A tyrosine stands on a helix of our target, with leucine and methionine nearby and charged side chains all around. That helix, with neighbouring strands and loops, forms the site we are looking at. The target is an rRNA small subunit methyltransferase F RNA-binding PUA-like domain-containing protein from the DPANN group, and the binder is a nanobody.

Here is the target: MKKKLNRKEKRSMFLYIKERFGLGKEYFKDFDFFKTRKAIYITTKECLNSQLFKQAETAGIAFLRPNKVLKPTTNFLQLFGKHASKNVITLSREQAERFIRGEDLELDKIKKRGDWVEPGYVIVKYQEHILGCANFKEGVLKNMIAKSRRRHIKEL

And here is the starting nanobody: DVQLVESGGGSVQAGGSLRLSCAASGKDSVFINMGWFRQAPGKEREGVAAGIIFFDTAYYADSVKGRFTVSLDNAENTVYLQMNSLKPEDTALYYCAASRRSSWSLSNPGDWDYWGQGTQVTVSS

The predicted pose of the binder on its target:
């Protein structure tokens, strides 16, 4: 069952996004949100208020998914990831090639000045490209790119 | 600046029920996840239950599964713990906890950023 997020729920979600990834709510001003058992979805305000919303199965795209905490989706990363300023790691070319092939990376060999990542979900970049999401745990950047969706980046 | 205040503790006979509440207050008291820990005399603090904000998914210690239910009211910044079929072994000081982290577990209290003062639950035989 689809449920619109109310004002307090949106505030809580925006606080998470701001605190984890440094993205302010201004990046989402033209959107609105609803949830199901499977995810929080992002959509346009027009779609959410339409009569078709109640009948449509696909009224928006998945934005954040449940795990132990809110997990960014591929849609979140592709739409907003380039604007993130916290818990973002930019890889070298060699590291990026290993990462998109599915390898986990030891973070102590890729230590970044000033932008050290905290345990949990991080956004992985190479130059301006969002490669995917990883889970940082115990010094390791654990790869979360699905095997079937791994990018082929031989032109890095 | 963030305060967690537990209530609802007390004494009950074995088989009874209690409902704990924990209200979060203060600047930016909106949290990602809230949960409950407990500490019995002579034991280490242990995780009891936690809920994921926005979803009905909840996590429980094995010793309380089926007897305890955690729920979150995100709009009121409140977490509840419904405790049914209480046993003397449930006697403990119960703590409310909250985390803004994306990696937490009931087995690691260090993953939780904010803590209440605790509320005593005593179950007599």

Every structure and every effect on binding is a model's prediction, presumably a sensible guess but never a measurement. Numbering is sequential along each chain, with no antibody scheme. Each candidate changes the best nanobody so far, which we call the parent sequence.

## Candidate 1: Phe31→Tyr

We begin in CDR1, where Phe31 just grazes the target's Ser12. Tyrosine is inferior by the score. The nanobody is no longer placed with confidence, which so faint a contact does not explain.

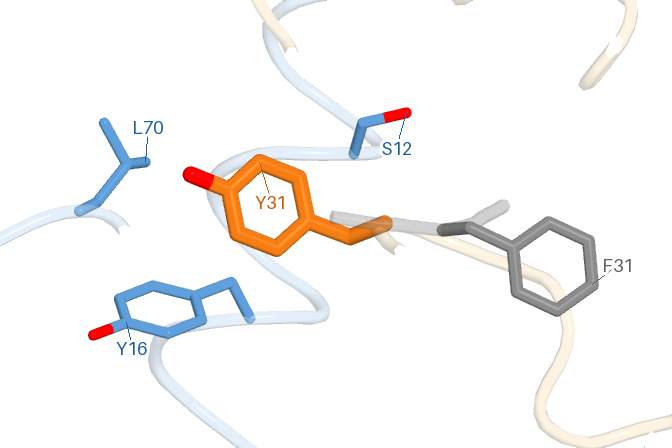
Phe31→Tyr near target Ser12 and Tyr16, with the old side chain gray, the new one orange and target residues blue. The close-ups each come from a single predicted structure, whose polar contacts are dashed; only those that persist from model to model count as bonds in the text.

## Candidate 2: Phe31→Glu

Now the same ring beside the target's Ser12 becomes an acid. By the score, this is inferior, and no reliable complex emerges. Both replacements add polarity, so perhaps the loop prefers a nonpolar residue here.

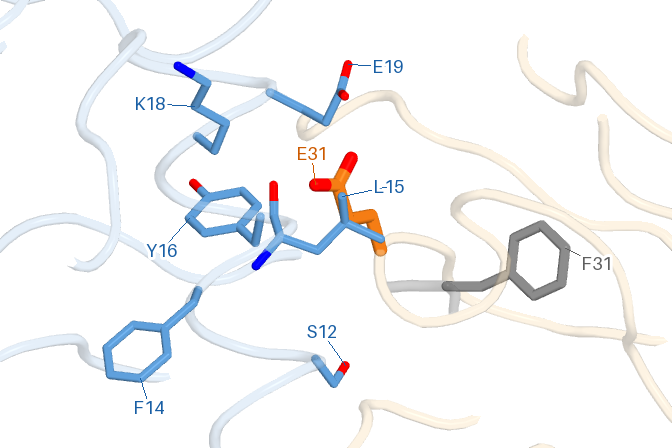
Phe31→Glu, laid onto the parent's pose, near target Ser12, Leu15 and Glu19.

## Candidate 3: Asn33→Ile + Phe54→Arg

Asn33 brushes the target's Lys68 and Val69, while Phe54 in CDR2 nestles among target residues including Met13, Ile40 and Leu70. The pair is inferior by the score, and its placement is uncertain. A charge in that greasy patch may be costly, though we cannot separate the changes.

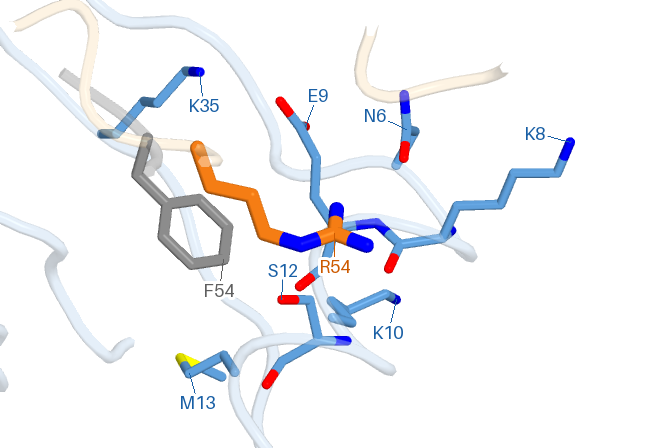
Phe54→Arg, laid onto the parent's pose, near target Glu9, Met13 and Lys35.

## Candidate 4: Ser102→Lys

In CDR3, Ser102 hydrogen-bonds to the target's Arg20 and the backbone of its Tyr121. Lysine proves inferior by the score, with no dependable docking. A long, positive side chain probably sits poorly beside that arginine.

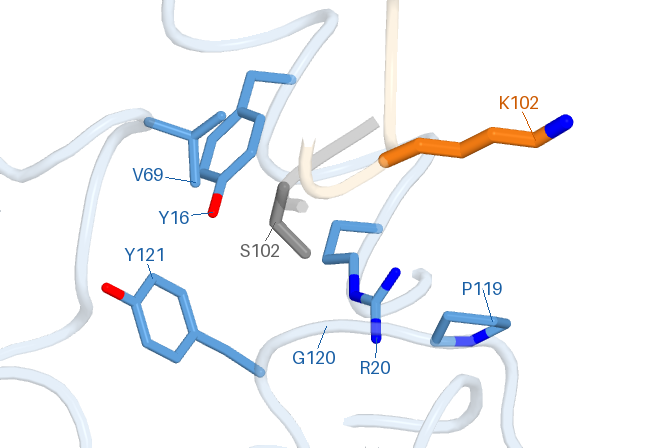
Ser102→Lys, laid onto the parent's pose, near target Arg20 and Tyr121.

## Candidate 5: Arg101→Phe + Trp104→Gln

Arg101 hardly reaches the target's Val69; Trp104 lies against target Lys68 and Val69 and bonds to the lysine's backbone. The result is inferior by the score. The complex is poorly defined, possibly because the broad tryptophan ring is gone, although either change could be responsible.

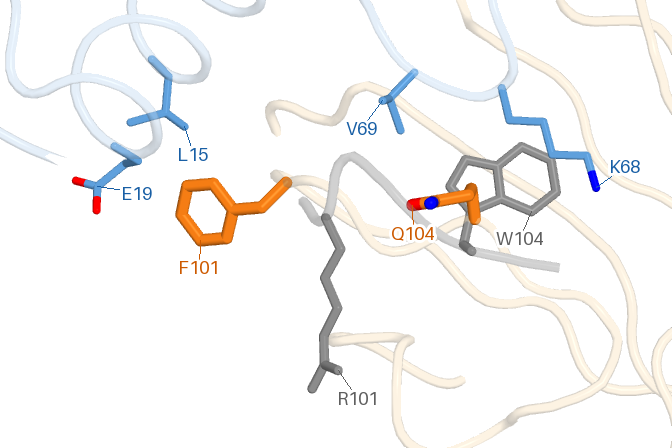
Arg101→Phe + Trp104→Gln with target Lys68 and Val69.

## Candidate 6: Tyr59→Thr

Tyr59 in CDR2 rests against the target's Lys68. Threonine is far superior by the score, and this becomes the parent sequence.

Thr59 scarcely meets the lysine, but contacts shift elsewhere. The binder's Ile32 reaches target Leu15, its Ile52 reaches target Val69, and its framework Asn74 bonds to target Glu9. Its Ala75 and Trp104 lose hydrogen bonds. Removing a bulky ring may let the whole nanobody settle differently.

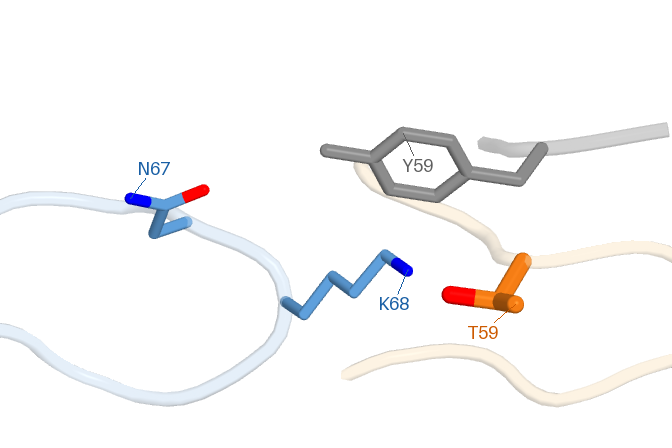
Tyr59→Thr beside target Asn67 and Lys68.

## Candidate 7: Phe54→Met + Arg100→Tyr

Phe54 now covers the target's Glu9, Ser12, Met13, Ile40 and Leu70, and Arg100 in CDR3 leans on target Leu15. This combination is inferior by the score. Methionine keeps those partners except Leu70, and tyrosine still meets Leu15, so the contacts offer little explanation.

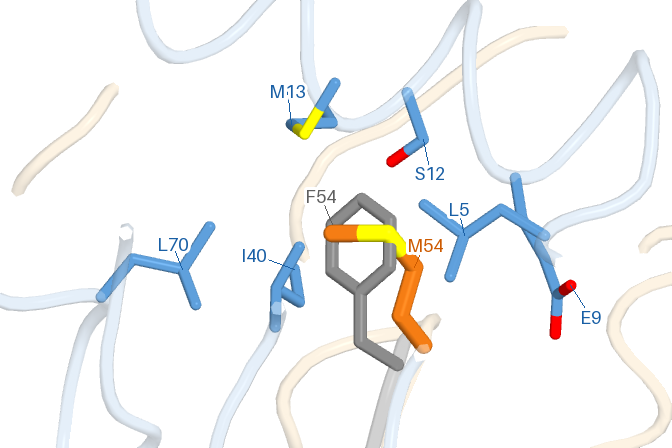
Phe54→Met among target Met13, Ile40 and Leu70.

## Candidate 8: Phe55→Trp + Arg100→Trp

Phe55 in CDR2 touches the target's Ala39, Ile40, Pro66 and Leu70; Arg100 touches its Leu15. By the score, the two tryptophans are inferior.

Trp55 adds target Arg37, Arg65 and a bond to the Thr36 backbone, and Trp100 adds target Glu19. Yet the binder's Ile32, Ile52 and Phe54 each give up some packing, so the extra bulk may displace its neighbours.

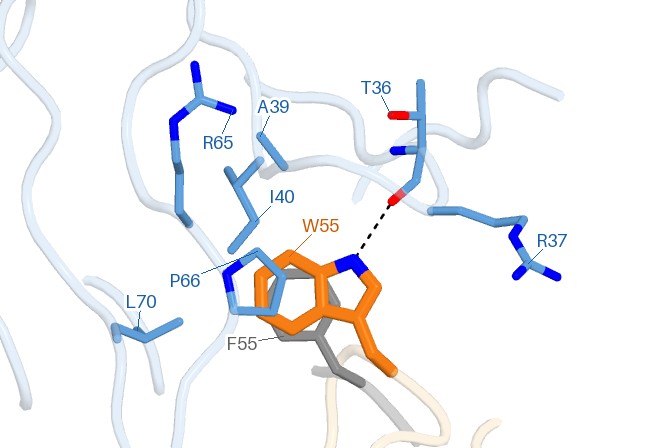
Phe55→Trp near target Thr36, Arg37 and Pro66.

## Candidate 9: Val30→Trp + Ser102→Ile

Both positions face the target helix, Val30 at Arg11 and Ser12, and Ser102 now at Tyr16, Glu19 and Arg20. The candidate is far inferior by the score. No convincing arrangement appears, and crowding at either position is plausible.

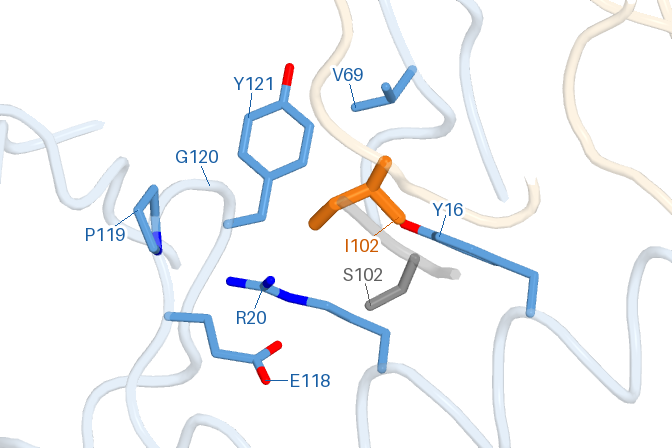
Ser102→Ile near target Tyr16 and Arg20.

## Candidate 10: Phe55→Tyr + Ser103→Phe

Phe55 sits by the target's Ile40 and Pro66, while Ser103 in CDR3 bonds to the backbone of target Pro119. Together the changes are superior by the score, and we carry both forward.

Tyr55 hydrogen-bonds to the target backbone at Thr36, Ala39 and Ile40, and Phe103 trades serine's bond for packing against target Glu118 and Pro119. A hydroxyl suits exposed backbone and a ring suits proline, so either or both may help.

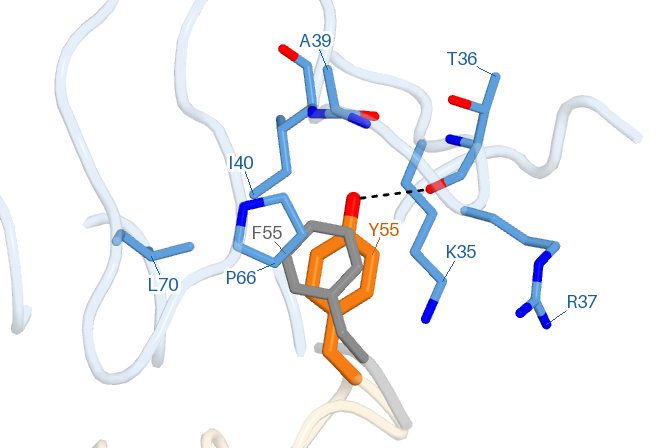
Phe55→Tyr with target Thr36, Ala39 and Ile40.

## Candidate 11: Ile52→Leu + Arg100→Lys

Ile52 in CDR2 lies along the target's Lys68, Val69 and Leu70, and Arg100 remains on its Leu15. The score is essentially level, so the parent sequence stays. Leucine shifts to target Pro66 and Val69, and lysine keeps Leu15. Both preserve the original chemistry, which may explain the tolerance.

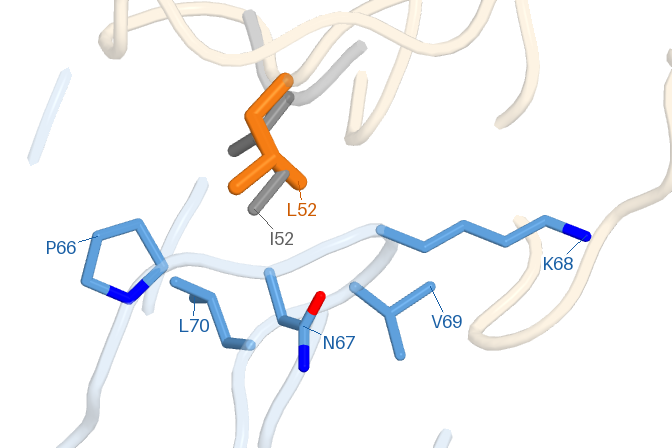
Ile52→Leu along the target loop from Pro66 to Leu70.

## Candidate 12: Ser29→Leu + Ile52→Phe

Ser29 has no lasting target contact, whereas Ile52 presses on the target's Lys68 loop. This pair comes out far inferior by the score, without a trustworthy placement. A rigid ring may not fit against that loop, though the CDR1 change could also contribute.

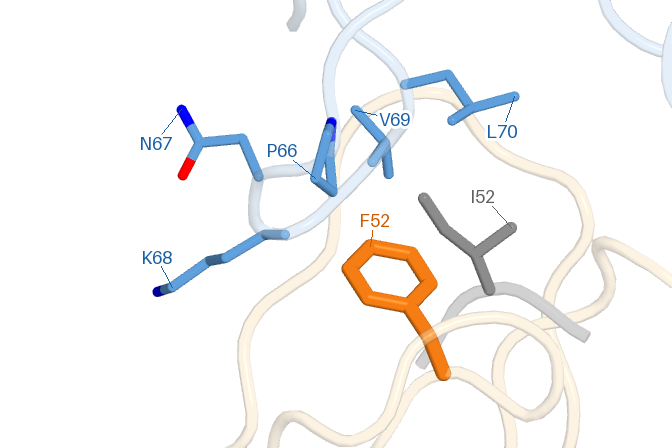
Ile52→Phe near target Lys68, Val69 and Leu70.

## Candidate 13: Ile52→Pro + Ser102→Pro

Ile52 meets that same target loop, and Ser102 bonds to target Arg20. The prolines are far inferior by the score and leave the binding geometry unresolved. Proline restricts the backbone and removes its amide hydrogen, so either binder loop could be distorted.

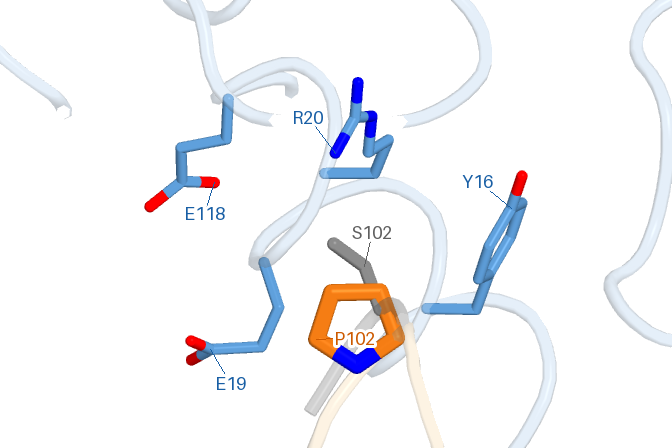
Ser102→Pro near target Tyr16, Glu19 and Arg20.

## Candidate 14: Phe54→Tyr + Arg100→Asn

Phe54 contacts the target's Glu9, Ser12, Met13 and Ile40, and Arg100 its Leu15. We get roughly a tie by the score and keep the parent sequence.

Asparagine holds Leu15, while tyrosine leaves Met13 and Ile40 for target Lys8. The binder's Tyr55 loses some hydrogen bonds as its Thr57 gains contacts with target Pro66 and Asn67, so the effects may cancel.

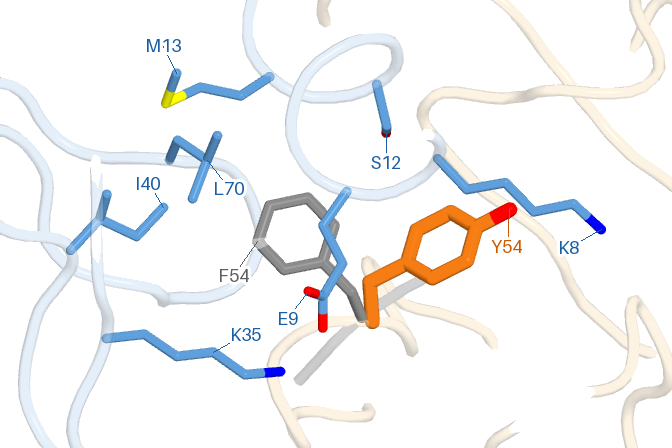
Phe54→Tyr near target Lys8, Glu9 and Ser12.

## Candidate 15: Phe54→Ile + Arg100→Lys

Again we start with Phe54 between the target's helix and its Ile40, and Arg100 on its Leu15. This candidate is superior by the score and becomes the parent sequence.

Both new residues keep their predecessors' partners, including the backbone bond from position 54 to target Lys35. A compact, branched side chain may fit more comfortably there, but the contacts do not show why, and neither change is tested alone.

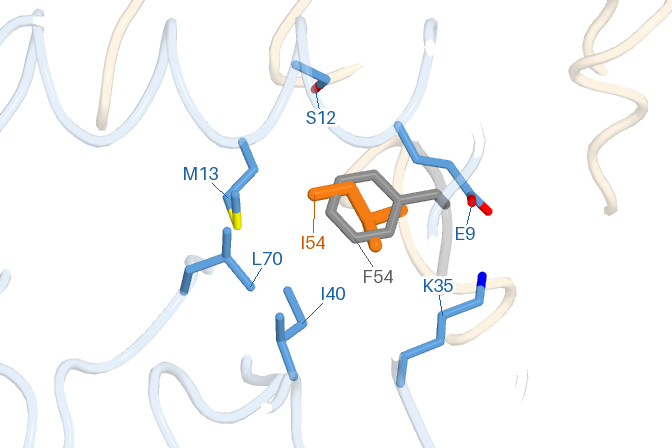
Phe54→Ile among target Met13, Lys35 and Ile40.

## Candidate 16: Thr59→Gln + Trp112→Phe

Thr59 skims the target's Lys68, and Trp112 in CDR3 has no consistent target partner. The score is about unchanged, and neither change is kept. Glutamine restores packing on the lysine while Phe112 stays clear of the target, suggesting that this extra contact is worth little.

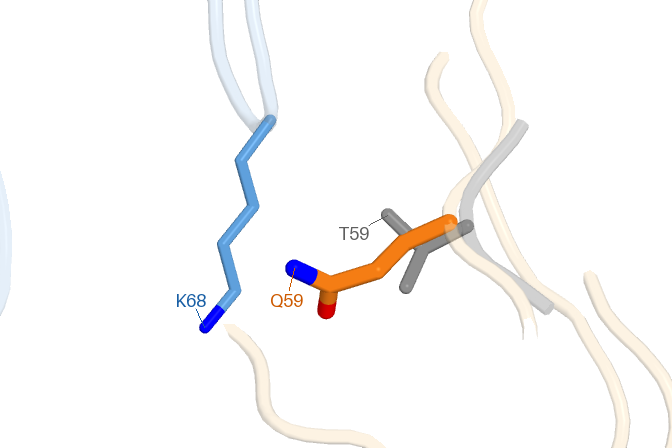
Thr59→Gln beside target Lys68.

## Candidate 17: Val30→Asp + Ser102→Phe

Val30 touches the target's Arg11, and Ser102 tucks against its Tyr16, Glu19 and Arg20. By the score, the result is far inferior. Aspartate could in principle pair with Arg11, but there is no credible complex to inspect. Bulk at 102 is again a suspect.

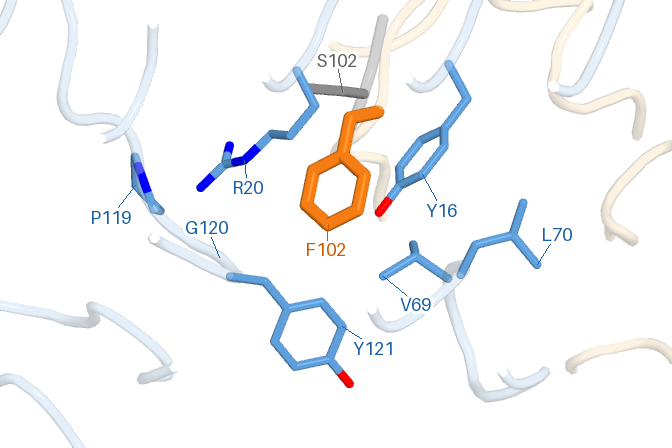
Ser102→Phe near target Tyr16, Arg20 and Tyr121.

## What this target wants

The best design is candidate 15, far superior to the start by the score and with a confidently predicted interface. It carries Phe54→Ile + Phe55→Tyr + Tyr59→Thr + Arg100→Lys + Ser103→Phe.

Here is its sequence: DVQLVESGGGSVQAGGSLRLSCAASGKDSVFINMGWFRQAPGKEREGVAAGIIIYDTATYADSVKGRFTVSLDNAENTVYLQMNSLKPEDTALYYCAASKRSFWSLSNPGDWDYWGQGTQVTVSS

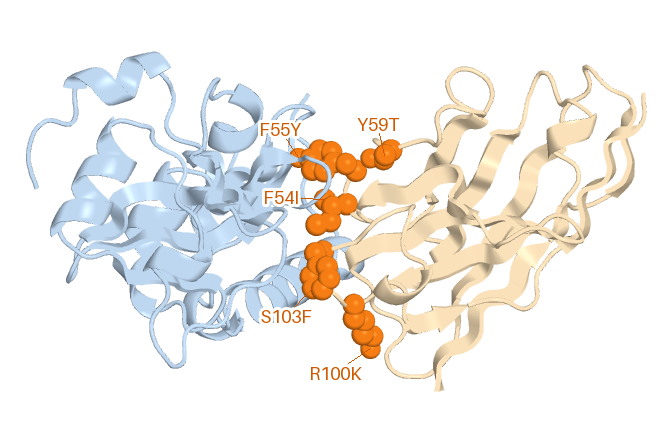
The final complex, with the target pale blue, the binder pale orange and side chains that differ from the start as orange spheres.

The predictions favor a CDR2 with aliphatic side chains at 52, against target Pro66 and Leu70, and at 54, against target Met13 and Ile40. They favor tyrosine at 55, bonding to the target backbone, together with phenylalanine at 103 on target Pro119. The clearest single preference is threonine over tyrosine at 59.

Along the target helix, the favored binder has Val30 on Arg11, Ile32 on Tyr16, Lys100 on Leu15 and a small, hydrogen-bonding Ser102 beside Arg20. It also keeps Phe31 in CDR1, and Trp104 against target Lys68. For predicted binding, avoid larger residues or proline at 102 and added polarity at 31. With less certainty, since these changes come in pairs, avoid a charge at 54, phenylalanine or proline at 52, and large aromatics at 100.